# Nanobody design against an archaeal pentapeptide repeat-containing protein

The starting design was a nanobody (VHH) that could not be placed reliably on its target, a pentapeptide repeat-containing protein from Archaea. All structures and binding outcomes here were computed predictions, not measurements.

Target sequence: MGSDDEPKPLDWSFQGRSGADLHKAIHPNSNFKRCILEEADLTEANFEGSDFSRAAMRGANLMKSNFDNCDFRGADLRKAKMNMADFRNCKLTGADLRGIRGRYAIWQGADWWNAKVDEDLAKVLQKKWRRPESDAPSQD

Starting design: EVQLVESGGGLVQAGESLRLSCAASGSIASADFVGWYRQPPGKQREGVAAIQSDGSLKYAESVKGRFAISKANAKNTVYLQMNSLRPEDTAVYYCKVELDDDDYWGQGTQVTVSS

The two are predicted to dock like this:
Amino acid sequence: MGSDDEPKPLDWSFQGRSGADLHKAIHPNSNFKRCILEEADLTEANFEGSDFSRAAMRGANLMKSNFDNCDFRGADLRKAKMNMADFRNCKLTGADLRGIRGRYAIWQGADWWNAKVDEDLAKVLQKKWRRPESDAPSQD
Amino acid sequence: EVQLVESGGGLVQAGESLRLSCAASGSIASADFVGWYRQPPGKQREGVAAIQSDGSLKYAESVKGRFAISKANAKNTVYLQMNSLRPEDTAVYYCKVELDDDDYWGQGTQVTVSS
């Protein structure tokens, strides 16, 4: 990464950016809270450390992108494409992940058990990206 | 669970005003966010106006100075006052309330502005 290409944080909070072309964009530590990004192209991009909480991202394409340490709490990600995306350490409480396509996505450290997920996806995530014992509810 | 019903839309001429209402079936006094979105014909939904959890207001640049959002907690109602309407304001307008980690949307009300 060259010094002249140093990424700058964006503030797109509450903006309507559906269908936006963010292919290969570099916007770490940016604010997309409540942004409308439905059907946007976020492929092959870097949003590390960004806030997508409560963003409307239905049908967005997130394939091959870095979302390490992002906040997706309450985001609507239904039917999003997430193949090969990096969701390490994401906050997912209340996110809606139903209908996603996420083959080869990375979920290490993400609290996917607090999101709305399809049953088949939950089984895969529990097997490979298991909920830590300390976060499991007590049941007796 | 909260149901939201928008009303107050209709057909108006450019330059006129409308006031939209969004009636909630339960209390919105503790809502973390209330806002209005719109979907113009053939276009994607976009944000219009919002009251954030700290009481601060946000407006889309295209409506600043013309639209005003307010909330009447005693009536469980969110309002959008739309002044100096333009044909490009033609859209279905949707109310959104974020409450108790849940998002609630209305079904929308049509606003049509003729030139």

Residues are numbered sequentially along each chain, not by an antibody scheme. All mutations were in the binder.

Step 1. After Q52Y and K58M in CDR2, the predicted affinity for the target was lower. Neither design had a dependable pose, so no contacts could explain the drop. The starting design remained the running best.

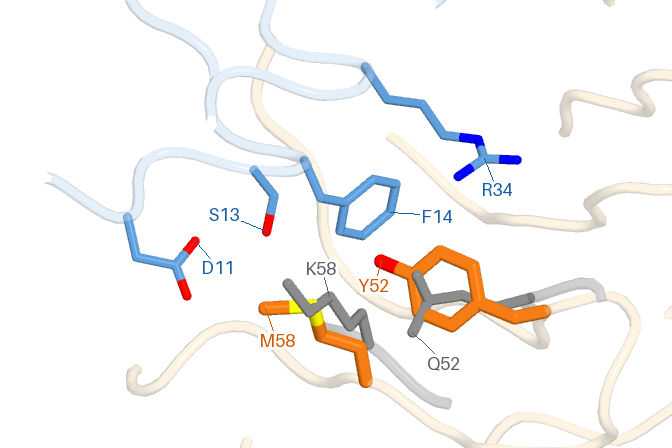
Q52Y and K58M, with old side chains in gray, new ones in orange, and target D11, S13, F14 and R34 in blue. Each close-up shows one of several predicted models, with close polar atoms joined by dashes; only those that persist from model to model count as bonds in the text.

Step 2. Against the running best, F33Y in CDR1 was predicted to make a poorer binder. The mutation added only a hydroxyl to the ring, but with both placements uncertain, its surroundings were unknown. It was dropped.

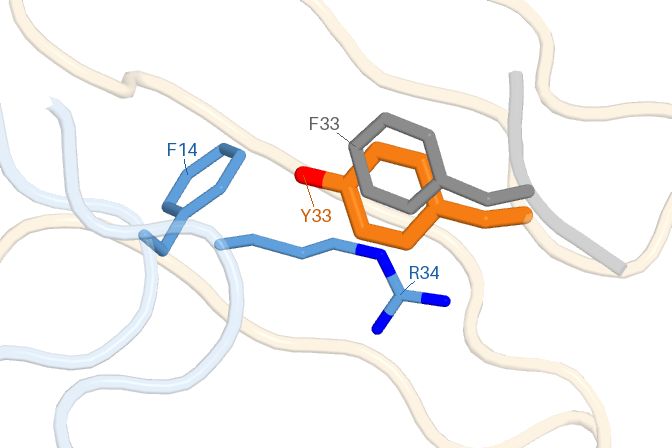
F33Y with target F14 and R34.

Step 3. D32N and F33G in CDR1 were computed to be unfavorable for binding. Removing a charge and an aromatic ring left the pose unresolved, and neither mutation could be blamed alone. Both were discarded.

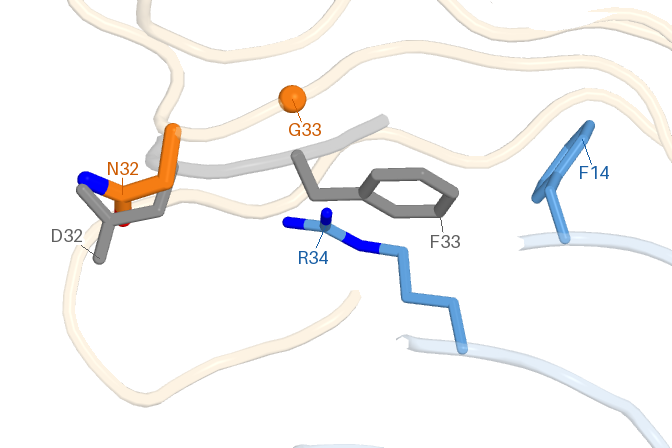
D32N and F33G with target F14 and R34.

Step 4. After D32W in CDR1 and E98W in CDR3, the modelled affinity fell. Two acids became bulky aromatics, still without a trustworthy interface to interpret. The starting design stayed.

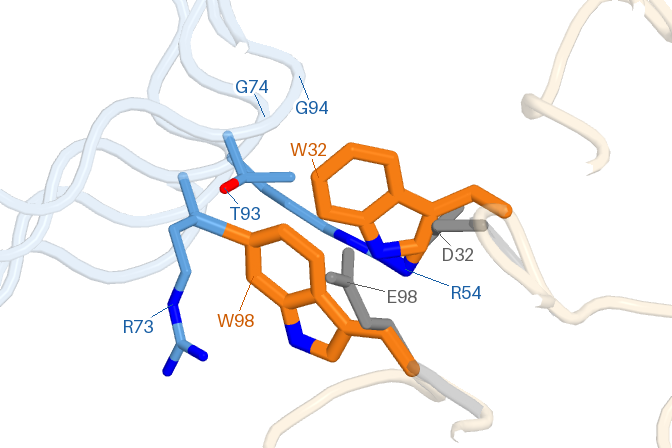
D32W and E98W with target R54, R73 and T93, the old binder laid onto the new pose.

Step 5. Compared with the running best, K96L in CDR3 was predicted to give a better binder. The nanobody now took a defined pose, with L96 grazing target R34. A lysine there had probably been repelled by the arginine, whereas leucine could lie beside it uncharged. K96L was carried forward.

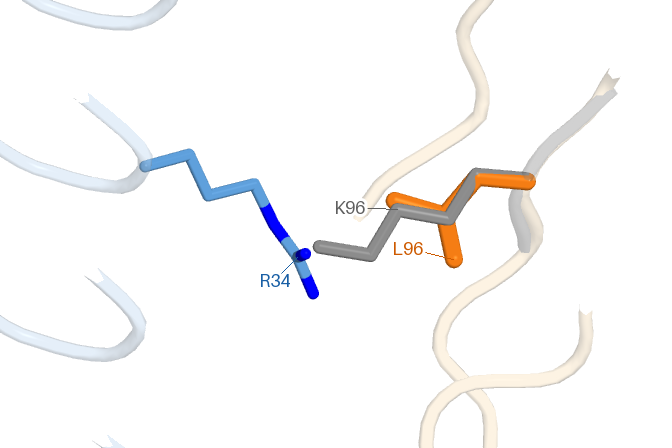
K96L with target R34, the old binder laid onto the new pose.

Step 6. D103E in CDR3 was strongly unfavorable in the prediction. D103 had formed salt bridges with target R34 and R54, and with E103 the binder no longer had a clear placement. The charge was unchanged, so the extra methylene may have fitted poorly in this version of the loop. D103 stayed.

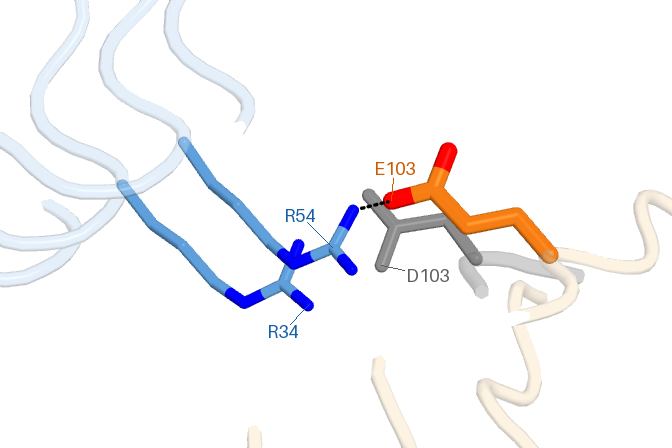
D103E with target R34 and R54.

Step 7. After Q52M in CDR2 and D101I in CDR3, the predicted affinity was higher. Q52 had brushed target S13, and M52 also lightly reached target F14 and K33. I101 kept the backbone hydrogen bond to target R54. Elsewhere, binder K58 came to rest against target F14, while binder E98 lost its packing and salt bridge with target R54. More hydrophobic side chains may have suited these positions, though their effects were not separated. Both were carried forward.

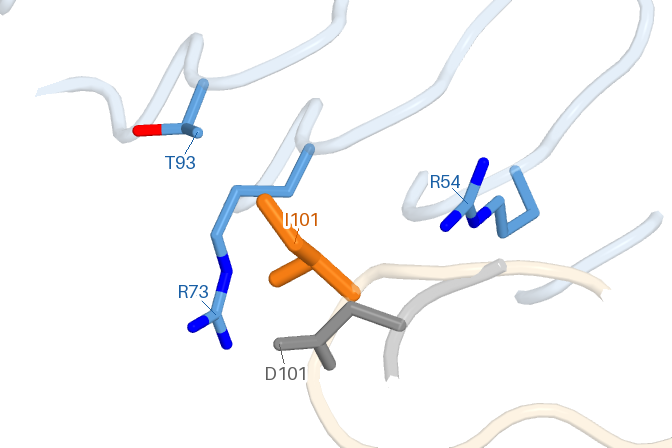
D101I with target R54, R73 and T93.

Step 8. Against the running best, K58Y in CDR2 with E98W in CDR3 was predicted to make a far poorer binder. K58 had paired with target D11 and lain against target F14, while E98 had bridged target K33 and R34. Aromatics could not replace these salt bridges, which probably explains why the pose became uncertain. Neither was kept.

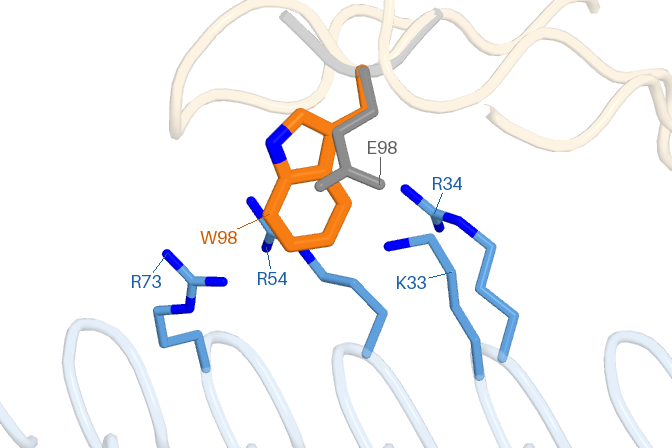
E98W with target K33, R34, R54 and R73, the variant laid onto the earlier pose.

Step 9. F33M in CDR1 and D102P in CDR3 had essentially no effect on predicted binding. F33 had packed against target F14 and R34, and M33 kept only R34. P102 gave up a faint contact with target R54. Binder I101 lost its hydrogen bond to that arginine, but binder E98 gained a salt bridge to it and packed against both arginines. The gains and losses may have cancelled, and the running best was unchanged.

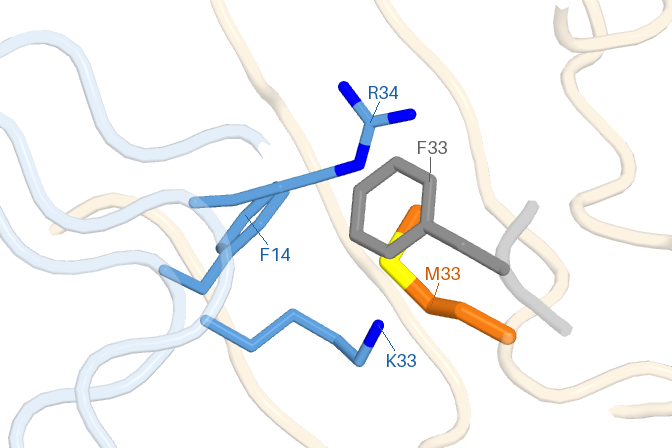
F33M with target F14, K33 and R34.

Step 10. After F33Y, now on the improved design, the computed affinity was far lower. F33 had sat against target F14 and R34, whereas the tyrosine variant could not be placed with confidence. The hydroxyl may have crowded the site or lacked a hydrogen-bond partner. It was rejected.

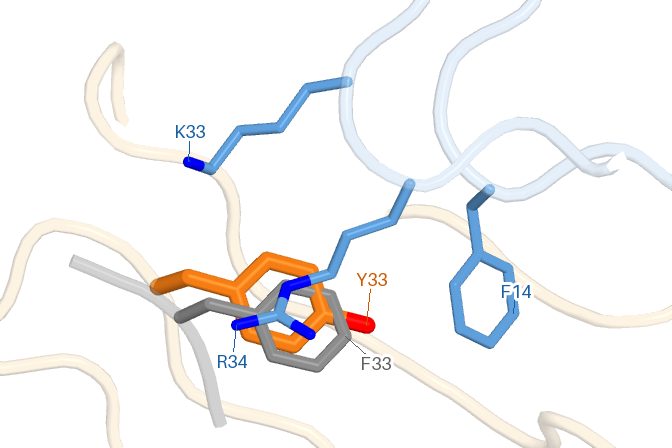
F33Y with target F14, K33 and R34.

Step 11. Relative to the running best, F33Y with I101Q was predicted to bind more weakly. This time Y33 retained the packing against target F14 and R34, Q101 kept the backbone hydrogen bond to target R54, and binder E98 added a salt bridge to the same arginine. The contacts did not explain the decline. The pair was dropped.

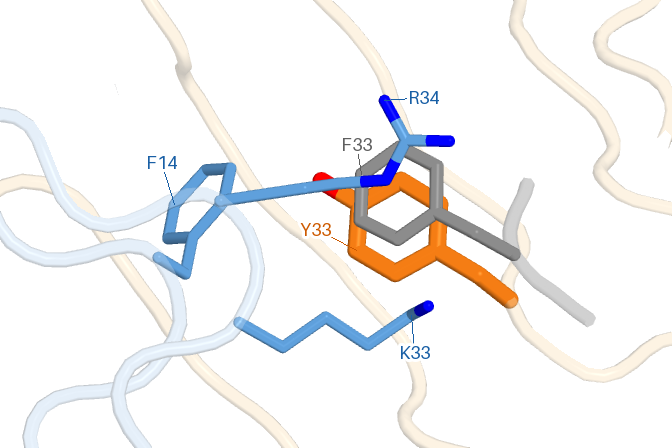
F33Y beside target F14, K33 and R34.

Step 12. F33Y with L96F was modelled as highly unfavorable. F33 had packed against target F14 and R34, with L96 just reaching R34, and the variant had no settled pose. Two enlarged side chains may have crowded that arginine, but F33Y alone had done similar damage, so the part played by L96F was unclear. Neither was kept.

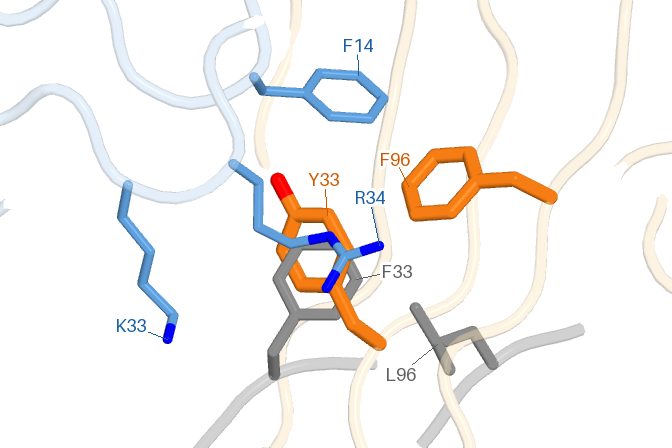
F33Y and L96F with target F14, K33 and R34.

Step 13. After D102K and D103E in CDR3, the expected affinity rose. D102 had skimmed target R54, while K102 made no lasting contact. E103 kept the salt bridges to target R34 and R54 and added packing against R54, and the binder's framework Y37 gained a hydrogen bond to target R34. D103E alone had fared badly in step 6, so its effect apparently depended on K102, the step 7 mutations, or both. The pair was carried forward.

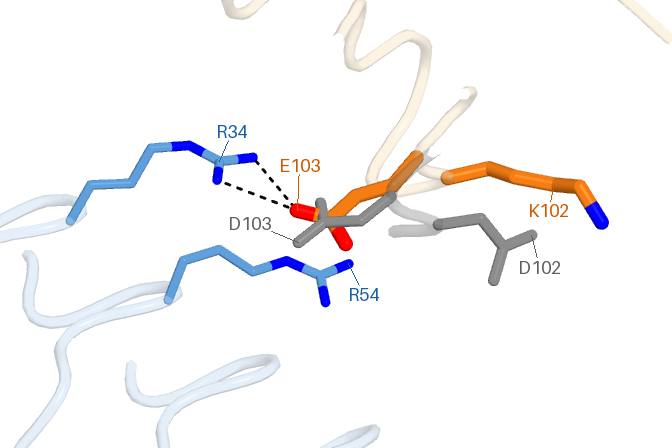
D102K and D103E with target R34 and R54.

Step 14. Against the running best, L96D was predicted to give a poorer binder. A light contact with target R34 became a salt bridge, and binder M52 and E98 gained packing against target F14 and R54, respectively. These added contacts did not account for the result. Stripping water from another acid near binder E98 and E103 may have cost more than the bridge returned. L96 stayed.

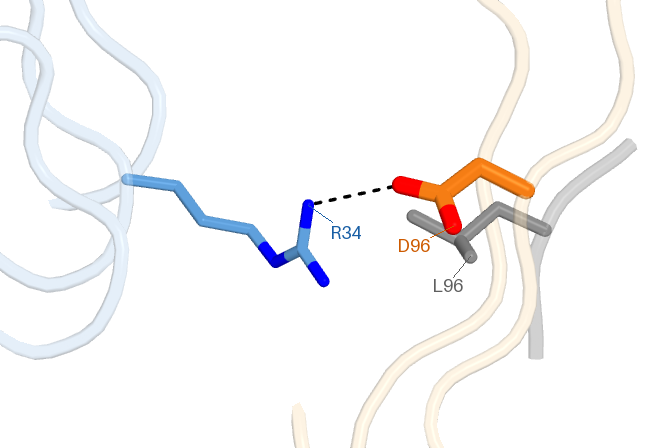
L96D with target R34.

Step 15. E98W alone was computed to be very unfavorable. It removed the carboxylate that bridged target K33 and R34, and the binder's placement became unreliable. This isolated one mutation from step 8 and suggested that the position needed its charge, had no room for tryptophan, or both. E98 was retained.

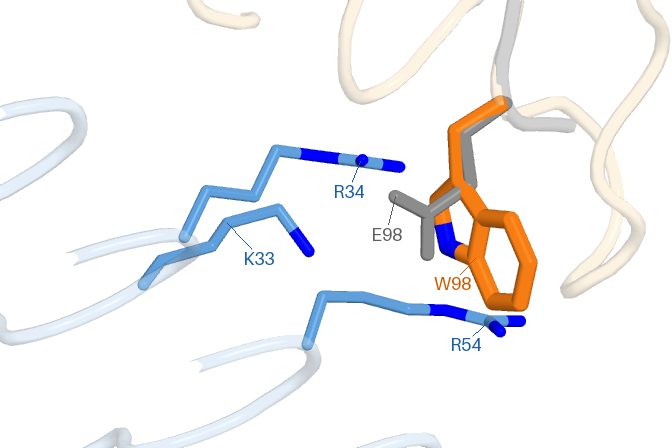
E98W with target K33, R34 and R54, the variant laid onto the earlier pose.

Step 16. After F33V in CDR1, the predicted affinity was higher. F33 had packed against target F14, K33 and R34, while V33 met only R34, so extra contact was not the reason. A compact nonpolar side chain may have let its neighbors settle better. That would fit the poor results with tyrosine and the neutral pair containing methionine, while the glycine of step 3 offered no side chain at all. F33V was carried forward.

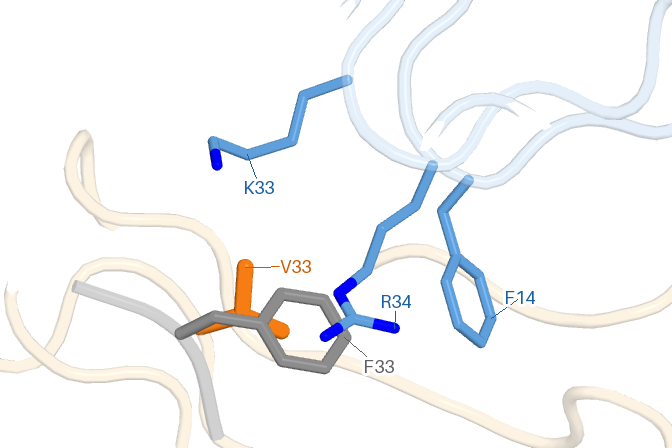
F33V with target F14, K33 and R34.

Step 17. Compared with the running best, Y59D in CDR2 and I101F in CDR3 were predicted to weaken binding. Y59 had lightly touched target F14 and Q15, and D59 reached only F14. F101, like I101, hydrogen-bonded through the backbone to target R54 and lay against target R73. Binder V33 gained packing with target K33, and binder E98 a salt bridge with target R54. The contacts gave no clear cause, and both mutations were dropped.

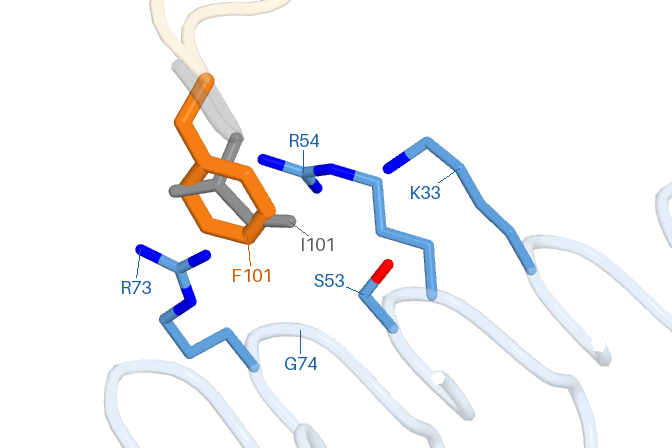
I101F with target K33, S53, R54, R73 and G74.

The overall best was the design from step 16, carrying F33V, Q52M, K96L, D101I, D102K and D103E. It had a confidently modelled interface on the target's loops and was predicted to bind far better than the start.

Final design: EVQLVESGGGLVQAGESLRLSCAASGSIASADVVGWYRQPPGKQREGVAAIMSDGSLKYAESVKGRFAISKANAKNTVYLQMNSLRPEDTAVYYCLVELDIKEYWGQGTQVTVSS

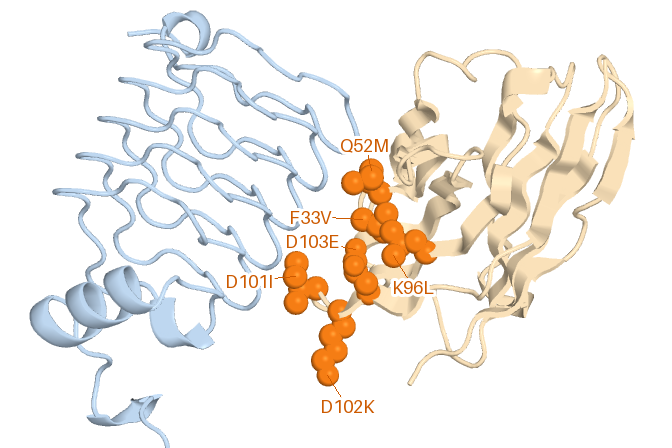
The final complex, with the target in pale blue, the binder in pale orange, and side chains that differ from the start as orange spheres.

The predictions favored a binder that met the target's basic K33, R34 and R54 with acids at CDR3 positions 98 and 103, where the preferred length at 103 depended on the surrounding sequence. Around those charges they favored aliphatic side chains: V33 and L96 against target R34 and, tested only as a pair, M52 against target K33 and I101 against target R73. Binder Y37, A50 and K58 packed around target F14, with Y37 also hydrogen-bonding to target R34 and K58 pairing with target D11.

The predictions disfavored tyrosine at binder position 33, lysine or aspartate at 96, and tryptophan at 98. Replacing K58 also fared poorly, though only in combinations. An extra salt bridge to the basic patch was not in itself a sign of better predicted binding.